Side-chain chemistry at a nanobody interface with a SpoVG family protein

An exposed helical glutamate marks the site on this bacterial SpoVG family protein, and the starting nanobody meets it with both an arginine and a tyrosine. Every structure and outcome here comes from computation and remains an untested prediction.

Target sequence: MKDAIISEIQIVPIKPKDGLVGFVSFVLNGWFYLGSIGIYTRLDGNYRLTYPTKDSRNIFYPINREISDAIEKQVIIKFEEVTKPYDRHYKVDSR

Starting nanobody: DVQLVESGGGLVHPGGSLRLSCAASGRYFSLPFMGWFRQAPGKDREFVAAIRLKYGFTYYADSVQGRFTISRDNDKNSVYLQMNSLKPEDTAVYYCAARRRGSYRLPPENFQYWGRGTQVTVSS

Folding the sequences together gives this model.
């Protein structure tokens, strides 16, 4: 596993609404707690993170694509561990 | 549109191995999922394995977990299914499938593109 850049990942699943399926918080590099990050599903079934905004501007967000992708990957791993959308009871019709 | 071509099927003894390949061709856009389904005679088509193009997350049916490995070519919409420790109950036509839209769940109705299938027979 590549070096983790986030830790203490906490998922709050919600009843899906307009693609939103939950929220995440985590600690970045042991320096900052970052929260209120939305987890959306796209129409194609992929996930995306939405960082908090005020007046249509992000309060914080990753400025590096590689870092953004690394964060998203780690969050998705945790999200699926928590929600188990593909657990053992999901055969052909559940996965 | 997208065309899926499977290869690598054949006859093998129990305990043997086969590797299936699926190449996507034609006019297509990024495919977020590709995977494998199978259908034995007289049975419904069932999920085997899938891989999410982004980040390479893999998903397996319980009946193949630990024995089959799905993988993909990073620069192409091609997937492979390494099937080890094959059993007679793995005998089926194996279909490659892909999707552009649908839920993040993996039921067959969420896959829009299907190959013609390749026969895998596991027999003594």
């Amino acid at each position: 596993m590549k070096d983790a850049i986030i830790s203490e990942i906490q998922i709050v699943p919600i009843k899906p609404k307009d693609g939103l399926v939950g929220f995440v918080s985590f600690v970045l590099n042991g320096w900052f707690y970052l929260g209120s990050i939305g987890i959306y599903t796209r129409l194609d079934g992929n996930y995306r993170l939405t960082y908090p905004t005020k007046d249509s501007r992000n309060i914080f967000y990753p400025i590096n694509r590689e870092i953004s992708d690394a964060i998203e990957k780690q969050v998705i791993i945790k999200f699926e561990e928590v929600t188990k959308p593909y657990d053992r009871h999901y055969k052909v019709d559940s996965r | 549109d997208v065309q899926l071509v499977e290869s690598g099927g054949g006859l093998v003894h129990p305990g043997g191995s086969l590797r299936l390949s699926c190449a996507a061709s034609g006019r297509y856009f990024s495919l977020p999922f590709m995977g494998w389904f199978r259908q034995a005679p007289g049975k419904d088509r069932e999920f085997v394995a899938a891989i999410r193009l982004k980040y390479g997350f893999t998903y397996y049916a319980d009946s193949v977990q630990g024995r089959f490995t799905i993988s993909r070519d990073n620069d192409k919409n091609s997937v492979y299914l390494q099937m080890n420790s094959l059993k007679p109950e793995d005998t089926a036509v194996y279909y490659c499938a892909a999707r552009r839209r649908g839920s993040y769940r993996l039921p067959p109705e969420n896959f829009q593109y299907w190959g013609r299938g390749t026969q895998v027979t596991v027999s003594s």

Numbering is sequential along each chain, without an antibody scheme. The glutamate is the target's Glu80, on a helical face that includes Asp69, Glu72, Lys73, Ile76 and Ile77. The binder's CDR2 covers this face, while CDR1 and CDR3 approach the neighbouring stretch from Leu43 to Tyr47. Each mutant is built on the running best and compared with it.

R105Y/L106F puts aromatic rings in CDR3, where Arg105 grazes the target's Tyr86 and Leu106 packs against it. The modelled interface deteriorates. No reliable pose emerges, so neither mutation can be singled out.

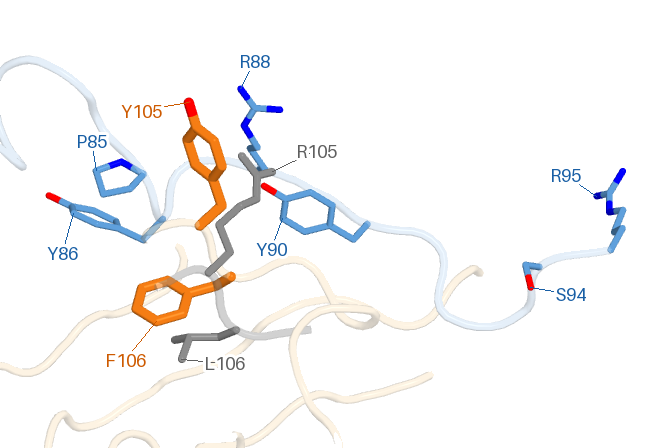
R105Y/L106F near target Tyr86 and Tyr90, with old side chains in gray, new ones in orange and target residues in blue. These views use one predicted model apiece and draw its polar contacts as dashes; the text goes by what most predictions agree on, which may be fewer bonds.

Y55H/G102D alters two loops. In CDR2, Tyr55 hydrogen-bonds to the target's Asp69 and Glu72 and also lies against Lys73 and Ile76; in CDR3, Gly102 forms a backbone hydrogen bond with target Leu43. The modelled interface deteriorates, with no dependable placement. Histidine may lack tyrosine's reach, or aspartate may be repelled by target Asp44.

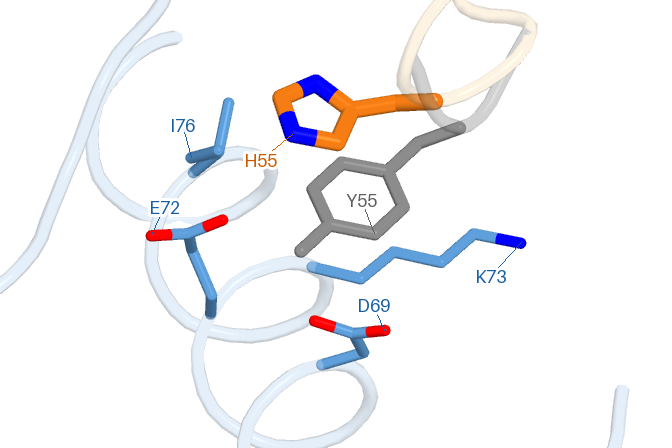
Y55H, overlaid on the earlier pose, with target Asp69, Glu72, Lys73 and Ile76.

R101K/G102K/Y104W again replaces Gly102, along with Arg101, which brushes target Leu43 and Asp44, and Tyr104, which rests on target Thr41, Gly45, Tyr47 and Pro85. Here too the modelled interface deteriorates. The pose is uncertain, but the larger side chains at 102 and 104 could crowd the loop.

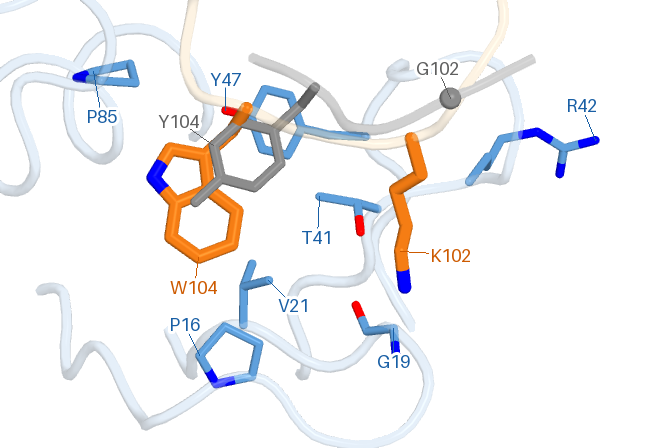
Y104W and G102K near target Val21, Thr41, Tyr47 and Pro85.

F33M/R101I changes Phe33, a CDR1 residue with no stable target contact, and the lightly engaged Arg101. The modelled interface improves, making this the running best. Met33 makes no stable contact either, Ile101 only skims the same target residues, and binder Arg52 stops packing on target Tyr47. These contacts do not explain the gain.

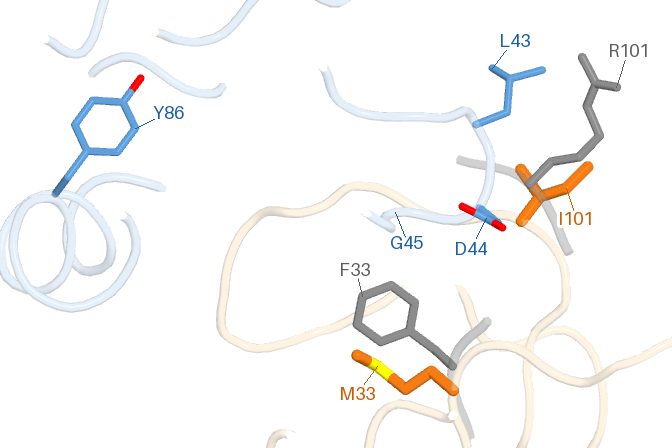
R101I and F33M with target Leu43, Asp44 and Gly45.

G102N/S103T replaces Gly102, whose backbone now bonds to target Leu43 and Gly45, and Ser103, which grazes Gly45. A large deterioration of the modelled interface follows, leaving no trustworthy pose. Where two backbones come this close, there may be little room for asparagine or a branched threonine.

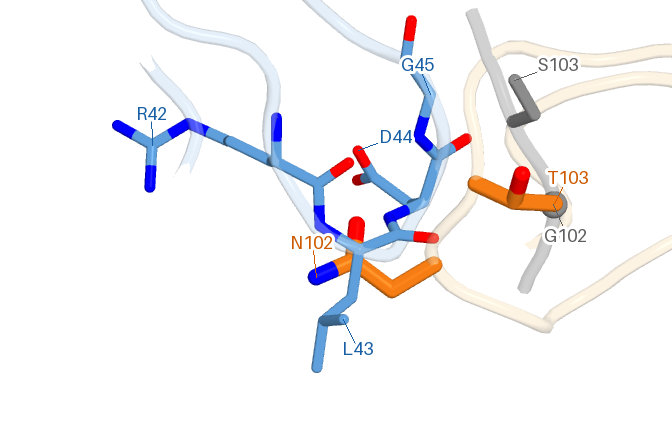
G102N/S103T, overlaid on the earlier pose, beside target Arg42 to Gly45.

Y55F/G102S/L106F removes the Tyr55 hydroxyl near target Asp69 and Glu72, adds a side chain at the backbone-bonded Gly102, and enlarges Leu106, now just brushing target Tyr90. The modelled interface deteriorates sharply, and the binder cannot be placed reliably. Phenylalanine's inability to hydrogen-bond to the carboxylates is one plausible cause.

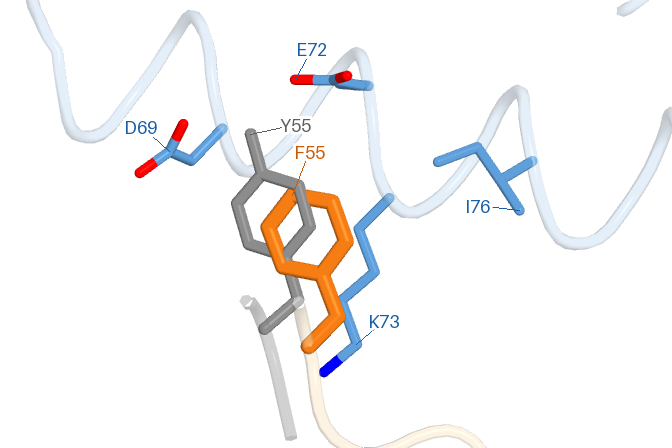
Y55F with target Asp69, Glu72, Lys73 and Ile76.

P32R/G102A/Y104R changes Pro32, which sits against target Asp44 from CDR1, the backbone-bonded Gly102, and Tyr104, now resting on target Val21, Thr41, Gly45, Tyr47 and Phe79. The modelled interface improves, and all three mutations enter the running best. In a shifted pose, Arg32 forms a salt bridge with target Asp44, while Ala102 bonds to the Asp44 backbone and packs on Gly45. Arg104 forms a salt bridge with target Glu80 and hydrogen-bonds to its backbone and to Thr83. Charge pairing probably outweighs the lost aromatic packing and a lost bond from binder Tyr55 to the target's Asp69 backbone, though no mutation is tested alone.

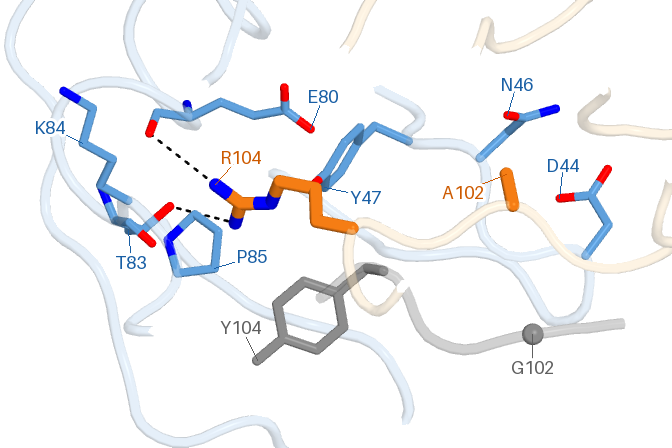
Y104R and G102A with target Asp44, Glu80 and Thr83, the old binder overlaid on the new pose.

Y59W/R104T replaces two partners of target Glu80: Tyr59 of CDR2, which hydrogen-bonds to it and packs against it, and Arg104, which also reaches target Thr83. The modelled interface deteriorates greatly, yielding no credible pose. Tryptophan lacks the hydroxyl and threonine is short and neutral, so the glutamate probably loses both partners.

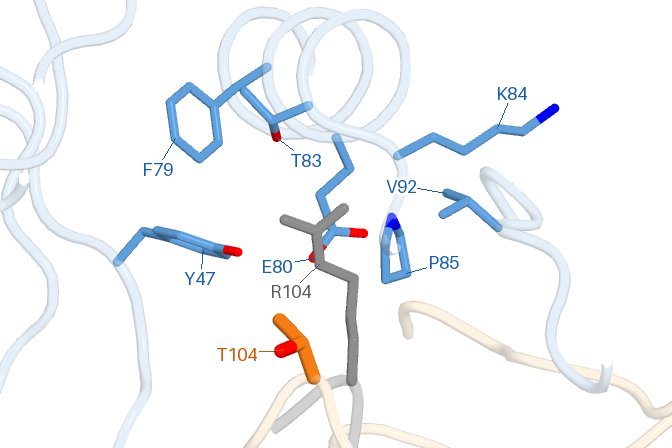
R104T, overlaid on the earlier pose, near target Glu80, Thr83 and Lys84.

T58D/I101S changes Thr58 of CDR2, backbone-bonded to target Asp93, and Ile101, in glancing contact with target Leu43 to Gly45. The deterioration of the modelled interface is severe. The pose moves, Asp58 holds no lasting contact, and Ser101 no longer reaches Leu43. Binder Arg52 loses its bond to the target's Gly45 backbone, although it and Ala102 gain some packing. Repulsion between Asp58 and target Asp93 may contribute.

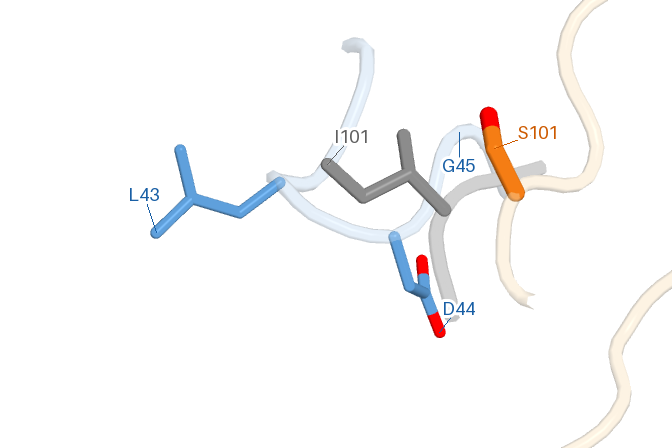
I101S beside target Leu43, Asp44 and Gly45.

R32Y/F57Y/R104H replaces the arginines paired with target Asp44 and Glu80, and adds a hydroxyl to Phe57, which lies on target Lys73, Ile76 and Ile77 from CDR2. The modelled interface deteriorates markedly. No pose is dependable, but largely neutral rings would presumably forfeit both salt bridges.

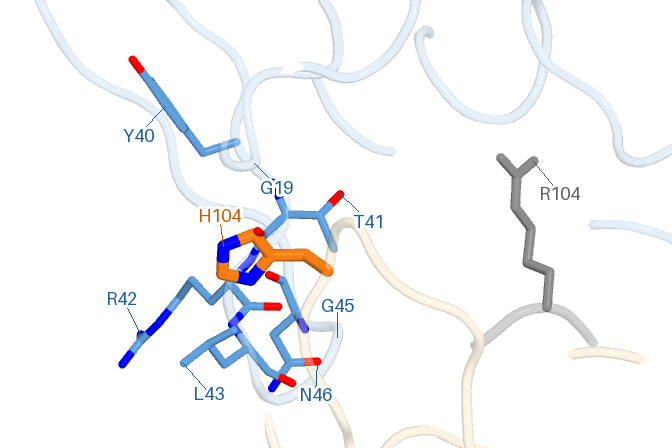
R104H, overlaid on the earlier pose, with target Thr41, Arg42, Gly45 and Asn46.

Y59F/A102G removes the Tyr59 hydroxyl directed at target Glu80 and the methyl group of Ala102, which packs on target Gly45. The modelled interface deteriorates steeply, and the placement becomes uncertain. Either a missing hydrogen bond or a more flexible CDR3 could be responsible.

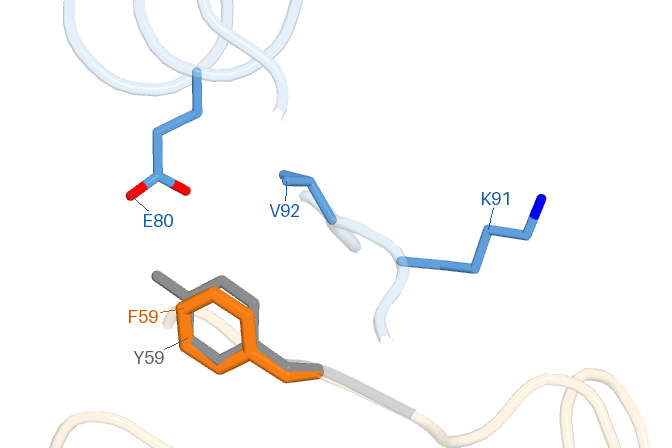
Y59F, overlaid on the earlier pose, near target Glu80, Lys91 and Val92.

K54Y/F57W alters Lys54 of CDR2, which touches target Asn46 and forms a salt bridge with Glu72, and Phe57, on target Lys73, Ile76 and Ile77. Again the modelled interface deteriorates greatly, without a reliable pose. Tyrosine cannot supply the positive charge, and tryptophan may be too broad for the helical patch.

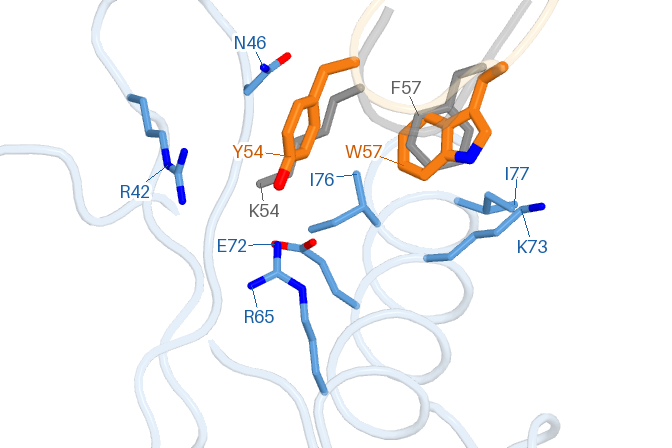
F57W and K54Y near target Asn46, Glu72, Lys73, Ile76 and Ile77.

F57I/I101A shrinks Phe57 on that same patch, together with Ile101 at the edge of target Leu43 to Gly45. The modelled interface deteriorates. Ile57 keeps target Ile76 and Ile77 but not Lys73, and Ala101 only grazes target Asp44. Binder Tyr55 gains a backbone hydrogen bond to Lys73 but loses its hold on target Asp69. Thinner packing at either mutated position could be the cause.

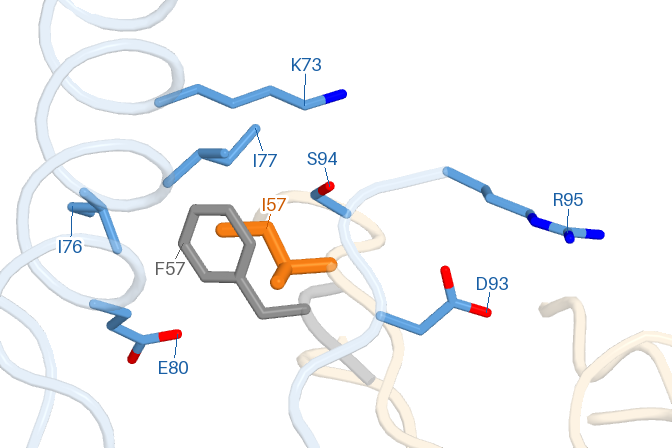
F57I with target Lys73, Ile76 and Ile77.

R52F/T58S changes Thr58, backbone-bonded to target Asp93, and Arg52, which forms a salt bridge with target Glu80 and hydrogen-bonds to Asn46 and the Gly45 backbone. The modelled interface deteriorates heavily, and no pose can be trusted. Phenylalanine can make none of these polar links, so it seems a likelier cause than the conservative serine.

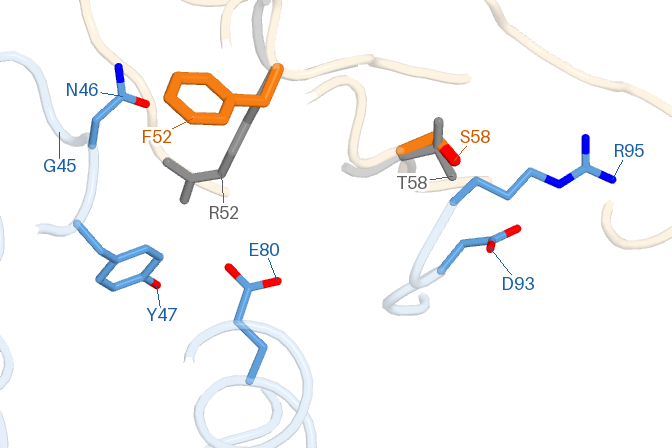
R52F/T58S, overlaid on the earlier pose, with target Gly45, Asn46, Glu80 and Asp93.

R52D/I101V reverses the charge of that bridging arginine and trims the peripheral Ile101. The result is another large deterioration of the modelled interface, with no secure placement. Aspartate would be expected to repel target Glu80, and both substitutions at 52 suggest a need for a long cationic donor.

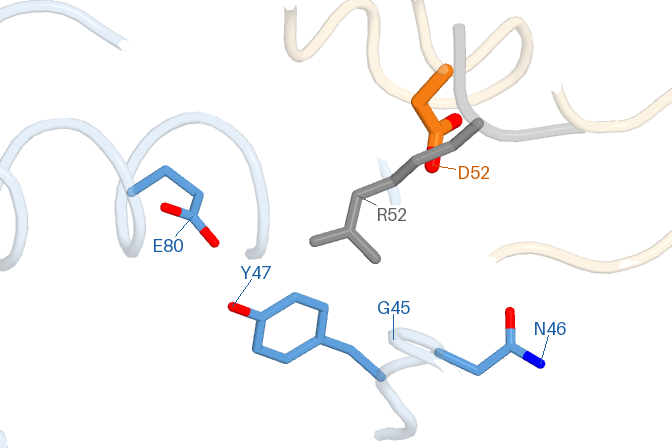
R52D with target Gly45, Asn46, Tyr47 and Glu80.

Y59H/R104N/L106M replaces Tyr59 and Arg104 around target Glu80, and Leu106, packed against target Tyr90. The modelled interface deteriorates substantially. In a displaced pose, His59 has no stable contact and Met106 hardly reaches Tyr90. Asn104 hydrogen-bonds to Glu80 and rests on target Pro85, but its position's salt bridge is gone, as is that of binder Arg52. Neutral hydrogen bonding appears a poor substitute for charge pairing here.

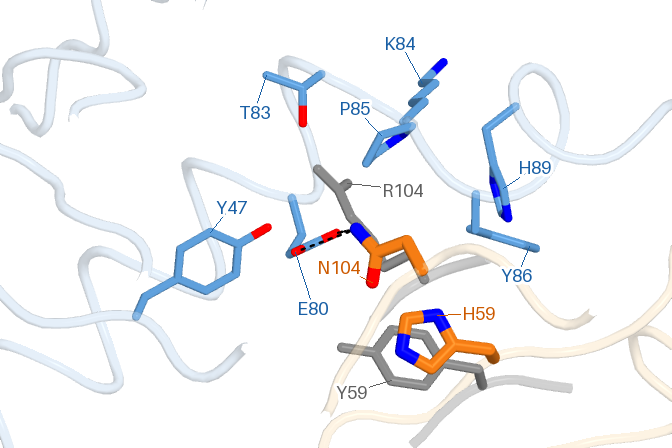
R104N and Y59H near target Glu80, Thr83 and Pro85.

F57I/L106F exchanges aromatic and aliphatic character at Phe57, on target Lys73, Ile76 and Ile77, and at Leu106, on target Tyr90. The modelled interface improves, and this mutant becomes the running best. Ile57 packs on the two isoleucines, and Phe106 has no persistent contact. Binder Tyr55 again gains a backbone bond to Lys73, this time keeping target Asp69, which may account for the gain. Both mutations also occur in mutants that deteriorate, so their value seems to depend on context.

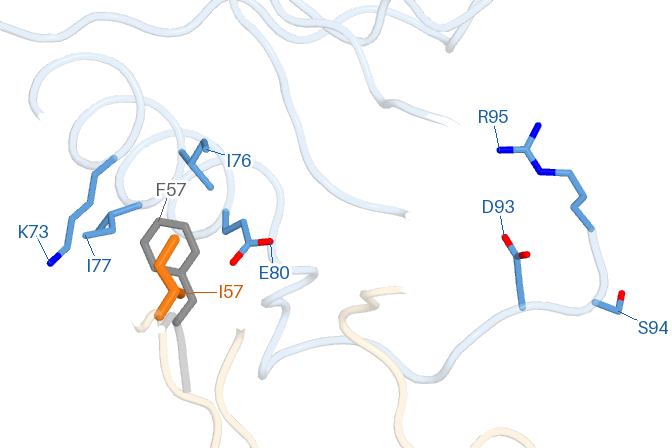
F57I with target Lys73, Ile76, Ile77 and Glu80.

R105Y/Q112D changes Arg105 and Gln112, CDR3 residues that make no stable contact with the target. The modelled interface deteriorates. Tyr105 just reaches target Asp87 and Asp112 remains unengaged. Binder Ile57 gains packing on target Lys73, while Tyr55 loses its hydrogen bond to target Asp69. That loss, or a more negative binder facing an acidic site, may be responsible.

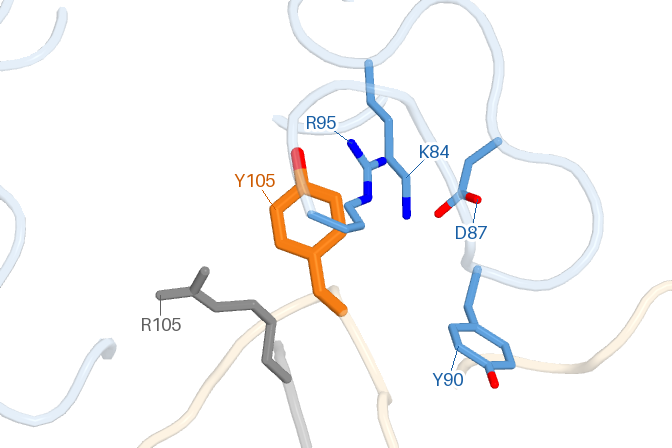
R105Y near target Lys84, Asp87 and Tyr90.

The best design overall carries P32R/F33M/F57I/R101I/G102A/Y104R/L106F. Its modelled interface is greatly improved over the start, although the prediction is only moderately confident.

Final nanobody: DVQLVESGGGLVHPGGSLRLSCAASGRYFSLRMMGWFRQAPGKDREFVAAIRLKYGITYYADSVQGRFTISRDNDKNSVYLQMNSLKPEDTAVYYCAARRIASRRFPPENFQYWGRGTQVTVSS

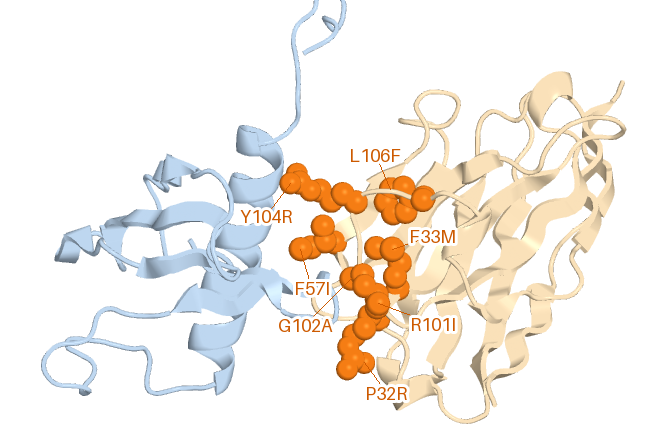
The final complex, with the target in pale blue, the binder in pale orange and mutated side chains as orange spheres.

The predictions favor a binder that meets this target's carboxylates with long cations and tyrosine hydroxyls. Target Glu80 is best served by binder Arg52, Tyr59 and Arg104 together, with the arginines also bonding to target Gly45, Asn46 and Thr83. Binder Arg32 pairs with target Asp44 and Lys54 with Glu72, while Tyr55 hydrogen-bonds to Asp69 and Glu72 and covers the helix. Target Ile76 and Ile77 suit a moderately sized hydrophobic residue at binder position 57. Beside target Asp44 and Gly45, the favored arrangement is isoleucine at 101 and a small alanine at 102, whose backbone can approach closely.

Although each was tested alongside other mutations, the changes that the predictions disfavor follow a pattern: removing the interfacial cations or tyrosine hydroxyls, adding acidic residues, placing tryptophan at 57, 59 or 104, and putting anything larger than alanine at 102.